# Antibody Fv design against a Globicatella peptidase S24/S26A/S26B/S26C domain-containing protein

Target (residues unprefixed): MDQPMANQANFCVVAADNSLSPQINQGDEVFLVDATEWAVGDIVAVRDLDNNIMRLKKLAAKDLSDNQLFEGKAIGVYKPL

Starting Fv (heavy chain H:, light chain L:, each numbered sequentially): VH: EVQLVQSGAEVKKPGSSVKVSCKASGGSSDPAVVNWVRQAPGQGLEWMGGIFPKFGLANYAQKFQGRVTITADESTSTAYMELSSLRSEDTAVYFCARLVVTAEEYNEIWGQGTMVTVSS VL: QSVLTQPPSASGTPGLRVTISCSGSSSNIGSRHVNWYQHLPGTAPKLLIHSNIRRPSGVPDRFSGSKSGTSASLAISGLQSEDEADYYCAANDSSLNEYVFGGGTKLTVL

All structures and binding effects here were predicted by computation, not measured in a laboratory.

## Leucine in place of H:Phe52 and H:Phe55, glutamate in place of H:Leu57

All three original residues touched the target's Phe31. H:Phe52 also covered Ala9 through Cys12, and H:Phe55 reached Glu29 and Tyr78.

Predicted binding was essentially unchanged, so the starting design remained the baseline. The leucines kept Phe31 but otherwise shifted toward Met5, while the glutamate hydrogen-bonded to the Met5 and Ala6 backbone, perhaps offsetting the lost aromatic packing.

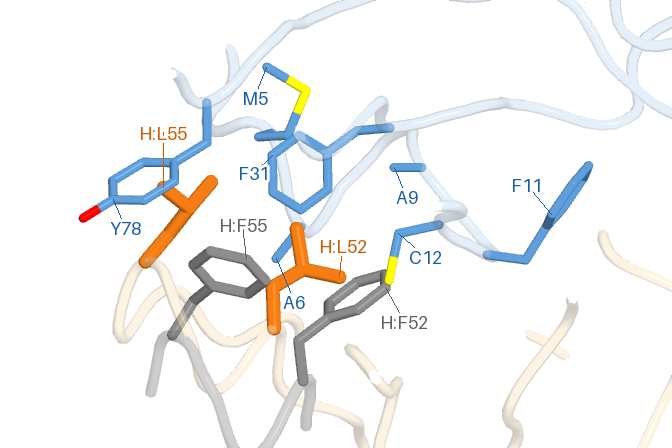
Leucine in place of H:Phe52 and H:Phe55 near Met5 and Phe31, with old side chains gray, new ones orange and target residues blue. Throughout, dashed lines are the polar contacts of just the one model drawn; the discussion ignores those that don't recur across predictions.

## Histidine in place of H:Phe55, arginine in place of H:Tyr106

H:Phe55 lay against Glu29, Phe31 and Tyr78; H:Tyr106 had no lasting target contact.

This candidate had stronger predicted binding and became the baseline. Histidine retained Phe31 and Tyr78 and hydrogen-bonded to Glu29, while arginine made no steady contact. A polar ring plausibly suits this partly aromatic, partly acidic patch, though neither mutation was tested alone.

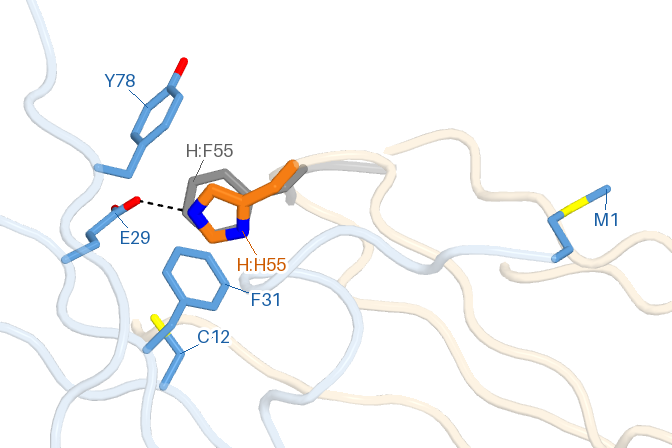
Histidine in place of H:Phe55, beside Glu29, Phe31 and Tyr78.

## Asparagine in place of H:Leu57, isoleucine in place of H:Leu99, serine in place of H:Glu104

H:Leu57 rested on Phe31, H:Leu99 grazed Asn10 and Phe11, and H:Glu104's backbone hydrogen-bonded to Asn52.

Predicted binding weakened. Asparagine traded Phe31 for Ala6, isoleucine lost touch, and the backbone bonds to Asn52 and from H:Thr102 to Arg47 disappeared. These losses may have mattered collectively.

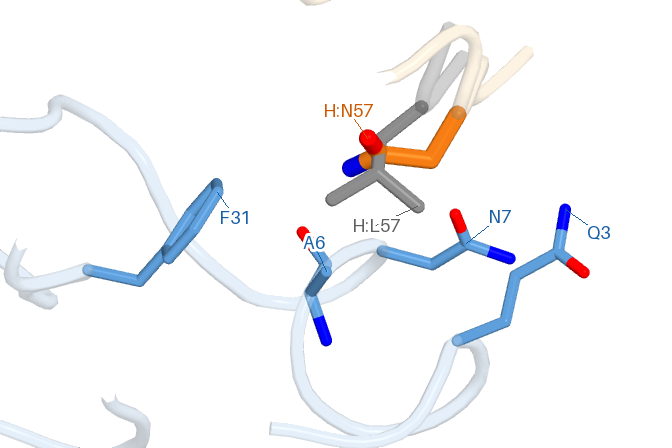
Asparagine in place of H:Leu57, near Ala6 and Phe31.

## Serine in place of H:Val33, tyrosine in place of H:Val101 and L:Arg54

H:Val33 brushed Asn10, and H:Val101 sat on Phe11 and Val13. L:Arg54 lay along Leu49 and Leu69 and hydrogen-bonded to Asn52.

The candidate roughly matched the baseline in predicted binding and was not kept. H:Tyr101 preserved valine's packing, reached Met54 and hydrogen-bonded to Glu71. L:Tyr54 held both leucines but lost Asn52, and serine had no stable partner. Gains and losses may have cancelled.

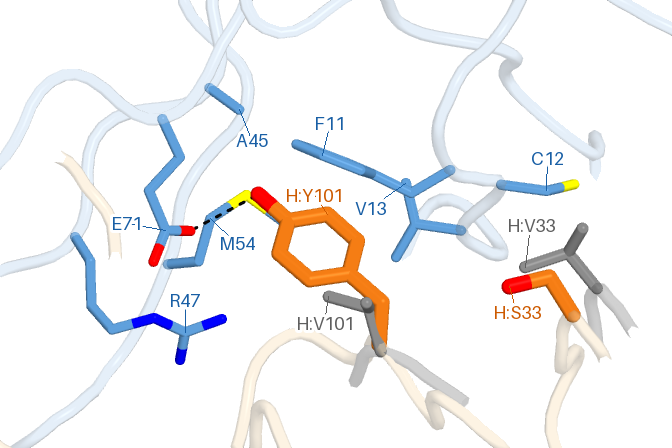
Tyrosine in place of H:Val101 and serine in place of H:Val33, with Phe11, Val13, Met54 and Glu71.

## Asparagine in place of H:Val33, leucine in place of H:Phe52, tyrosine in place of H:Leu99

H:Phe52 spanned Ala9 through Cys12 and Phe31, whereas H:Val33 and H:Leu99 only skimmed the target around Asn10.

Predicted binding was far weaker. Asparagine bonded to Asn10's backbone and tyrosine met Phe11, but leucine retained only Phe31, which H:Leu57 lost. The same leucine had been tolerated alongside new contacts at Met5 and Ala6, so its effect probably depended on its neighbours.

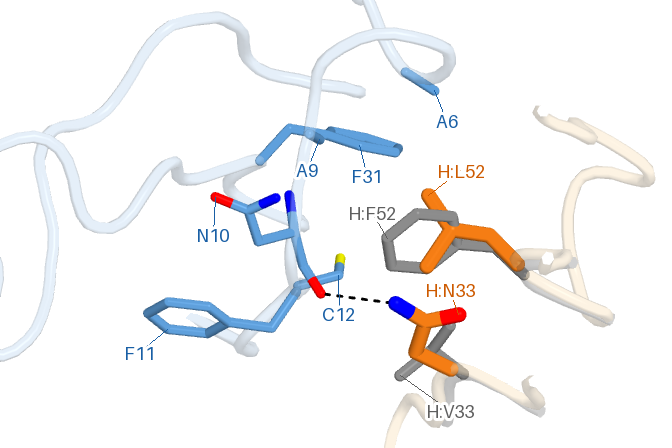
Leucine in place of H:Phe52 and asparagine in place of H:Val33, near Asn10, Phe11 and Phe31.

## Aspartate in place of H:Glu104, glycine in place of L:Arg54

Both original residues hydrogen-bonded to Asn52, H:Glu104 through its backbone; L:Arg54 also touched Leu49 and Leu69.

Predicted binding hardly moved, and the baseline stood. Aspartate preserved the backbone bond. Glycine gave up nearly all of arginine's contacts, but L:Ser51 and L:Ile53 settled against Leu69, possibly compensating.

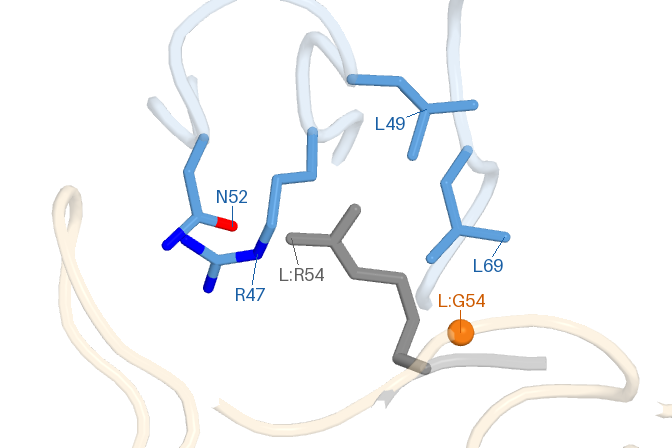
Glycine in place of L:Arg54, near Leu49, Asn52 and Leu69.

## Asparagine in place of H:Leu57, aspartate in place of H:Val101, tyrosine in place of H:Ala103

H:Leu57 contacted Phe31, H:Val101 covered Phe11 and Val13, and H:Ala103's backbone bonded to Arg47 and Met54.

The result was weaker predicted binding. Tyrosine kept those bonds and added contacts with Ala16, Met54 and Arg55, but asparagine again left Phe31, aspartate lost Val13, and the backbone bonds of H:Thr102 and H:Glu104 broke. A charge against hydrophobic Phe11 was plausibly costly.

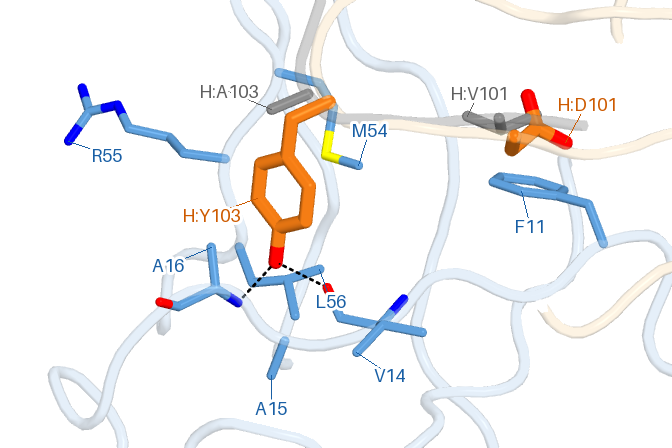
Tyrosine in place of H:Ala103 and aspartate in place of H:Val101, with Phe11, Ala16 and Met54.

## Tryptophan in place of H:His55, tyrosine in place of H:Thr102

H:His55 hydrogen-bonded to Glu29 and leaned on Phe31 and Tyr78; H:Thr102's backbone engaged Arg47.

Binding was predicted to be weaker. Tyrosine kept the backbone bond and added nothing. Tryptophan extended its packing to Cys12 but lost the Glu29 hydrogen bond, suggesting that bulk was a poor substitute.

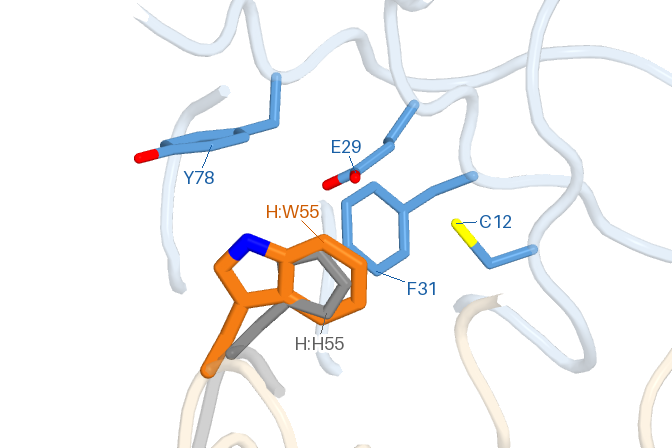
Tryptophan in place of H:His55, among Cys12, Glu29, Phe31 and Tyr78.

## Valine in place of H:Ala103, arginine in place of L:Ser51

H:Ala103 held Arg47 and Met54 through its backbone, and L:Ser51 grazed Leu69.

With predicted binding about level, neither mutation was retained. Valine added packing on Ile53, and both L:Arg51 and H:Arg106 formed salt bridges with Glu71. However, L:Arg51 sat near the like-charged Arg47, and L:Arg54 lost its Asn52 bond, perhaps erasing any benefit.

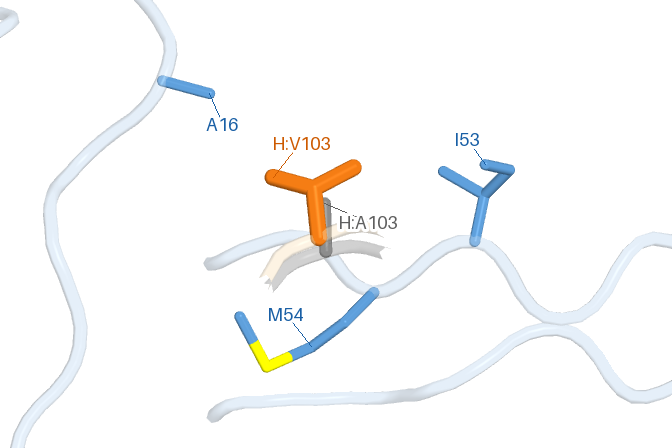
Valine in place of H:Ala103, beside Ile53 and Met54.

## Glutamate in place of H:Ala103, lysine in place of H:Asn107, serine in place of L:Asn52

Only H:Ala103 consistently touched the target, through its backbone bonds to Arg47 and Met54.

Predicted binding grew stronger, and all three mutations entered the baseline. Glutamate kept those bonds and packed on Ile53; lysine and serine had no steady contacts. H:Arg106 paired with Glu71, and L:His33 gained Thr36 packing and a backbone bond to Asp34. The valine candidate had also shown the Ile53 contact and that salt bridge, so those alone did not explain the gain.

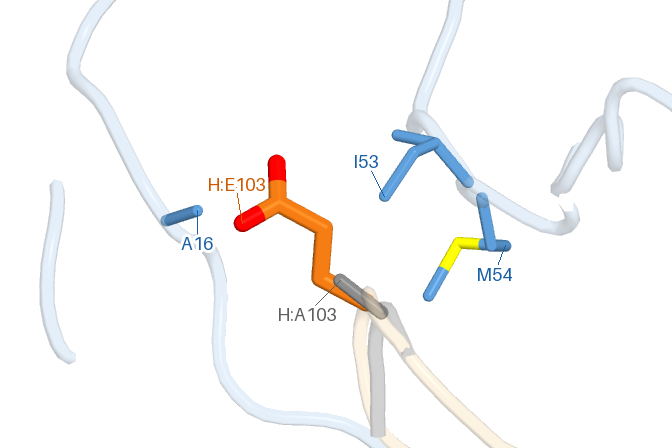
Glutamate in place of H:Ala103, beside Ile53 and Met54.

## Phenylalanine in place of H:Leu57, threonine in place of H:Ala58, glutamine in place of H:Val100

H:Leu57 now touched Ala6, Phe31 and Tyr78; the other two lacked persistent contacts.

No clear change in predicted binding followed, and the baseline stayed. Phenylalanine exchanged Tyr78 for Met1 and Gln3, apparently an even trade. Threonine only brushed Gln3 and Asn7, and glutamine found no partner.

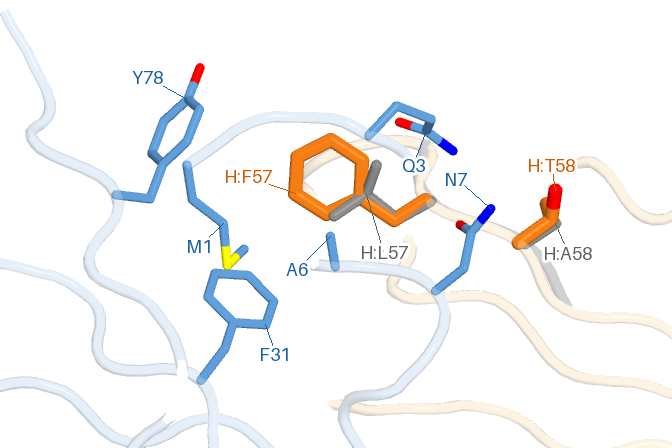
Phenylalanine in place of H:Leu57 and threonine in place of H:Ala58, near Met1, Gln3, Ala6 and Phe31.

## Asparagine in place of H:His55, glycine in place of H:Leu99, leucine in place of H:Arg106

H:His55 engaged Glu29, Phe31 and Tyr78, and H:Leu99 skimmed Asn10 and Phe11. H:Arg106 lay on Phe11 and paired with Glu71.

This combination gave weaker predicted binding. Asparagine kept only Phe31, while glycine and leucine made no lasting contacts. Losing polar links to both Glu29 and Glu71 probably contributed.

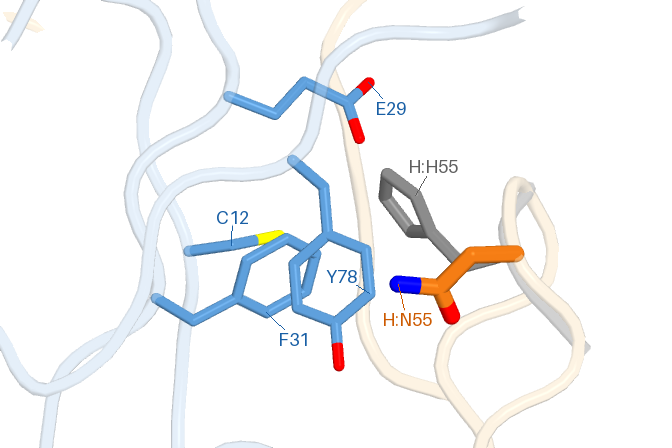
Asparagine in place of H:His55, near Glu29, Phe31 and Tyr78.

## Tyrosine in place of H:Phe52, glutamate in place of H:Leu99

H:Phe52 covered Ala9 through Cys12 and Phe31, while H:Leu99 lightly touched Asn10 and Phe11.

Predicted binding came out weaker, although tyrosine kept most of the packing and hydrogen-bonded to the Ala9 and Asn10 backbone. Glutamate's contacts were as faint as leucine's. The contacts did not explain this; partly burying a charge might.

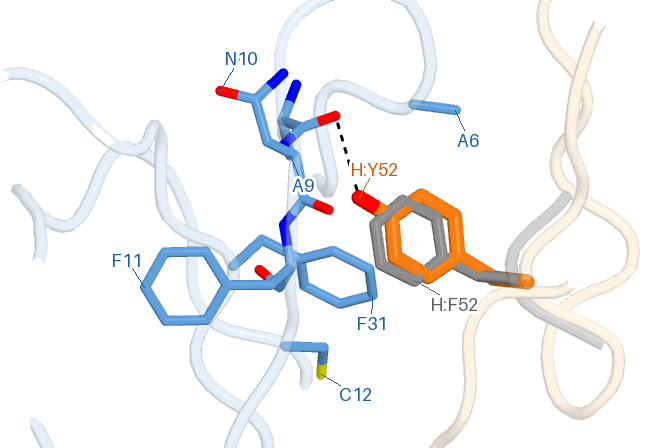
Tyrosine in place of H:Phe52, with Ala9, Asn10, Phe11 and Phe31.

## Lysine in place of L:Arg32, glycine in place of L:His33

L:Arg32 formed a salt bridge with Asp34, hydrogen-bonded to Asn10 and packed along Val33 through Ala35. L:His33 bonded to the Asp34 and Phe70 backbones and touched Thr36, Leu69 and Glu71.

Weaker binding was predicted. Lysine merely rested on Asp34, glycine scarcely reached the target, and H:Arg106 lost its salt bridge. Positive charge alone apparently could not sustain this network.

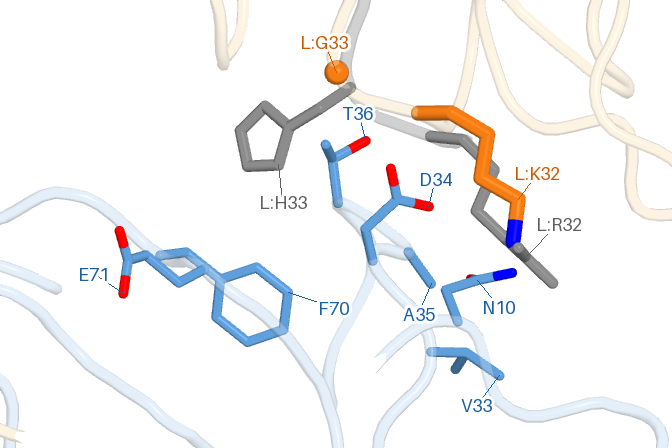
Lysine in place of L:Arg32 and glycine in place of L:His33, around Asn10, Asp34 and Phe70.

## Arginine in place of H:Glu105, phenylalanine in place of L:Ser31

H:Glu105 grazed Arg47 and Asn52, and L:Ser31's backbone hydrogen-bonded to Thr36.

Predicted binding remained similar, leaving the baseline in place. Arginine stayed peripheral, and phenylalanine kept the backbone bonds while adding Glu37 packing. Neither side chain appeared critical.

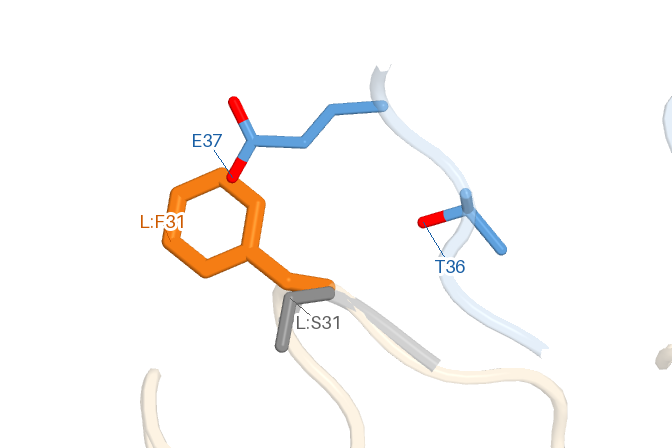
Phenylalanine in place of L:Ser31, beside Thr36 and Glu37.

## The final design

The best design carried H:His55, H:Glu103, H:Arg106, H:Lys107 and L:Ser52. Its predicted binding was far stronger than the starting design's, with a confidently modelled interface.

Final Fv: VH: EVQLVQSGAEVKKPGSSVKVSCKASGGSSDPAVVNWVRQAPGQGLEWMGGIFPKHGLANYAQKFQGRVTITADESTSTAYMELSSLRSEDTAVYFCARLVVTEEERKEIWGQGTMVTVSS VL: QSVLTQPPSASGTPGLRVTISCSGSSSNIGSRHVNWYQHLPGTAPKLLIHSSIRRPSGVPDRFSGSKSGTSASLAISGLQSEDEADYYCAANDSSLNEYVFGGGTKLTVL

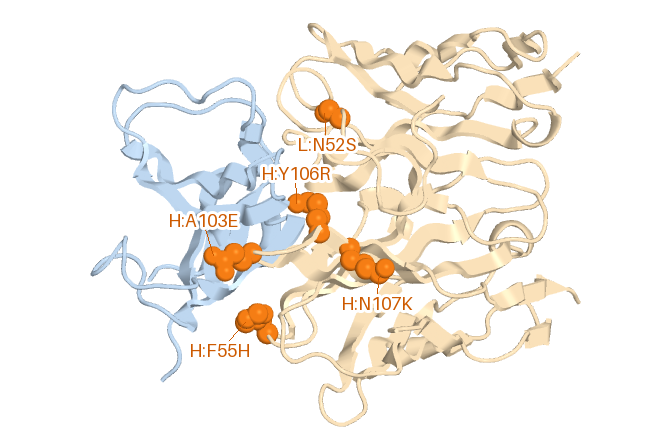
The final complex, with the target pale blue, the binder pale orange and changed side chains as orange spheres.

## What the predictions favored

Around the target's Phe31, the predictions favored phenylalanine at H:52, a hydrophobic residue at H:57, and histidine at H:55, bonding to Glu29 alongside H:Lys54's salt bridge. Phe11 and Val13 suited an uncharged, hydrophobic or aromatic H:101. H:Arg106 supplied a positive partner for Glu71, while L:Arg32 and L:His33 anchored the region around Asp34.

H:102 through H:104 held Arg47, Asn52 and Met54 mainly through backbone bonds, with glutamate at H:103 also packing on Ile53. L:31, L:54 and H:105 tolerated very different side chains.

Because mutations came in groups, the cautions remain inferences. Every candidate that replaced H:Leu99, put asparagine at H:57 or aspartate at H:101, exchanged H:His55, or altered the L:Arg32 and L:His33 pair had weaker predicted binding. The predictions favored preserving that core over simply adding bulk or contacts.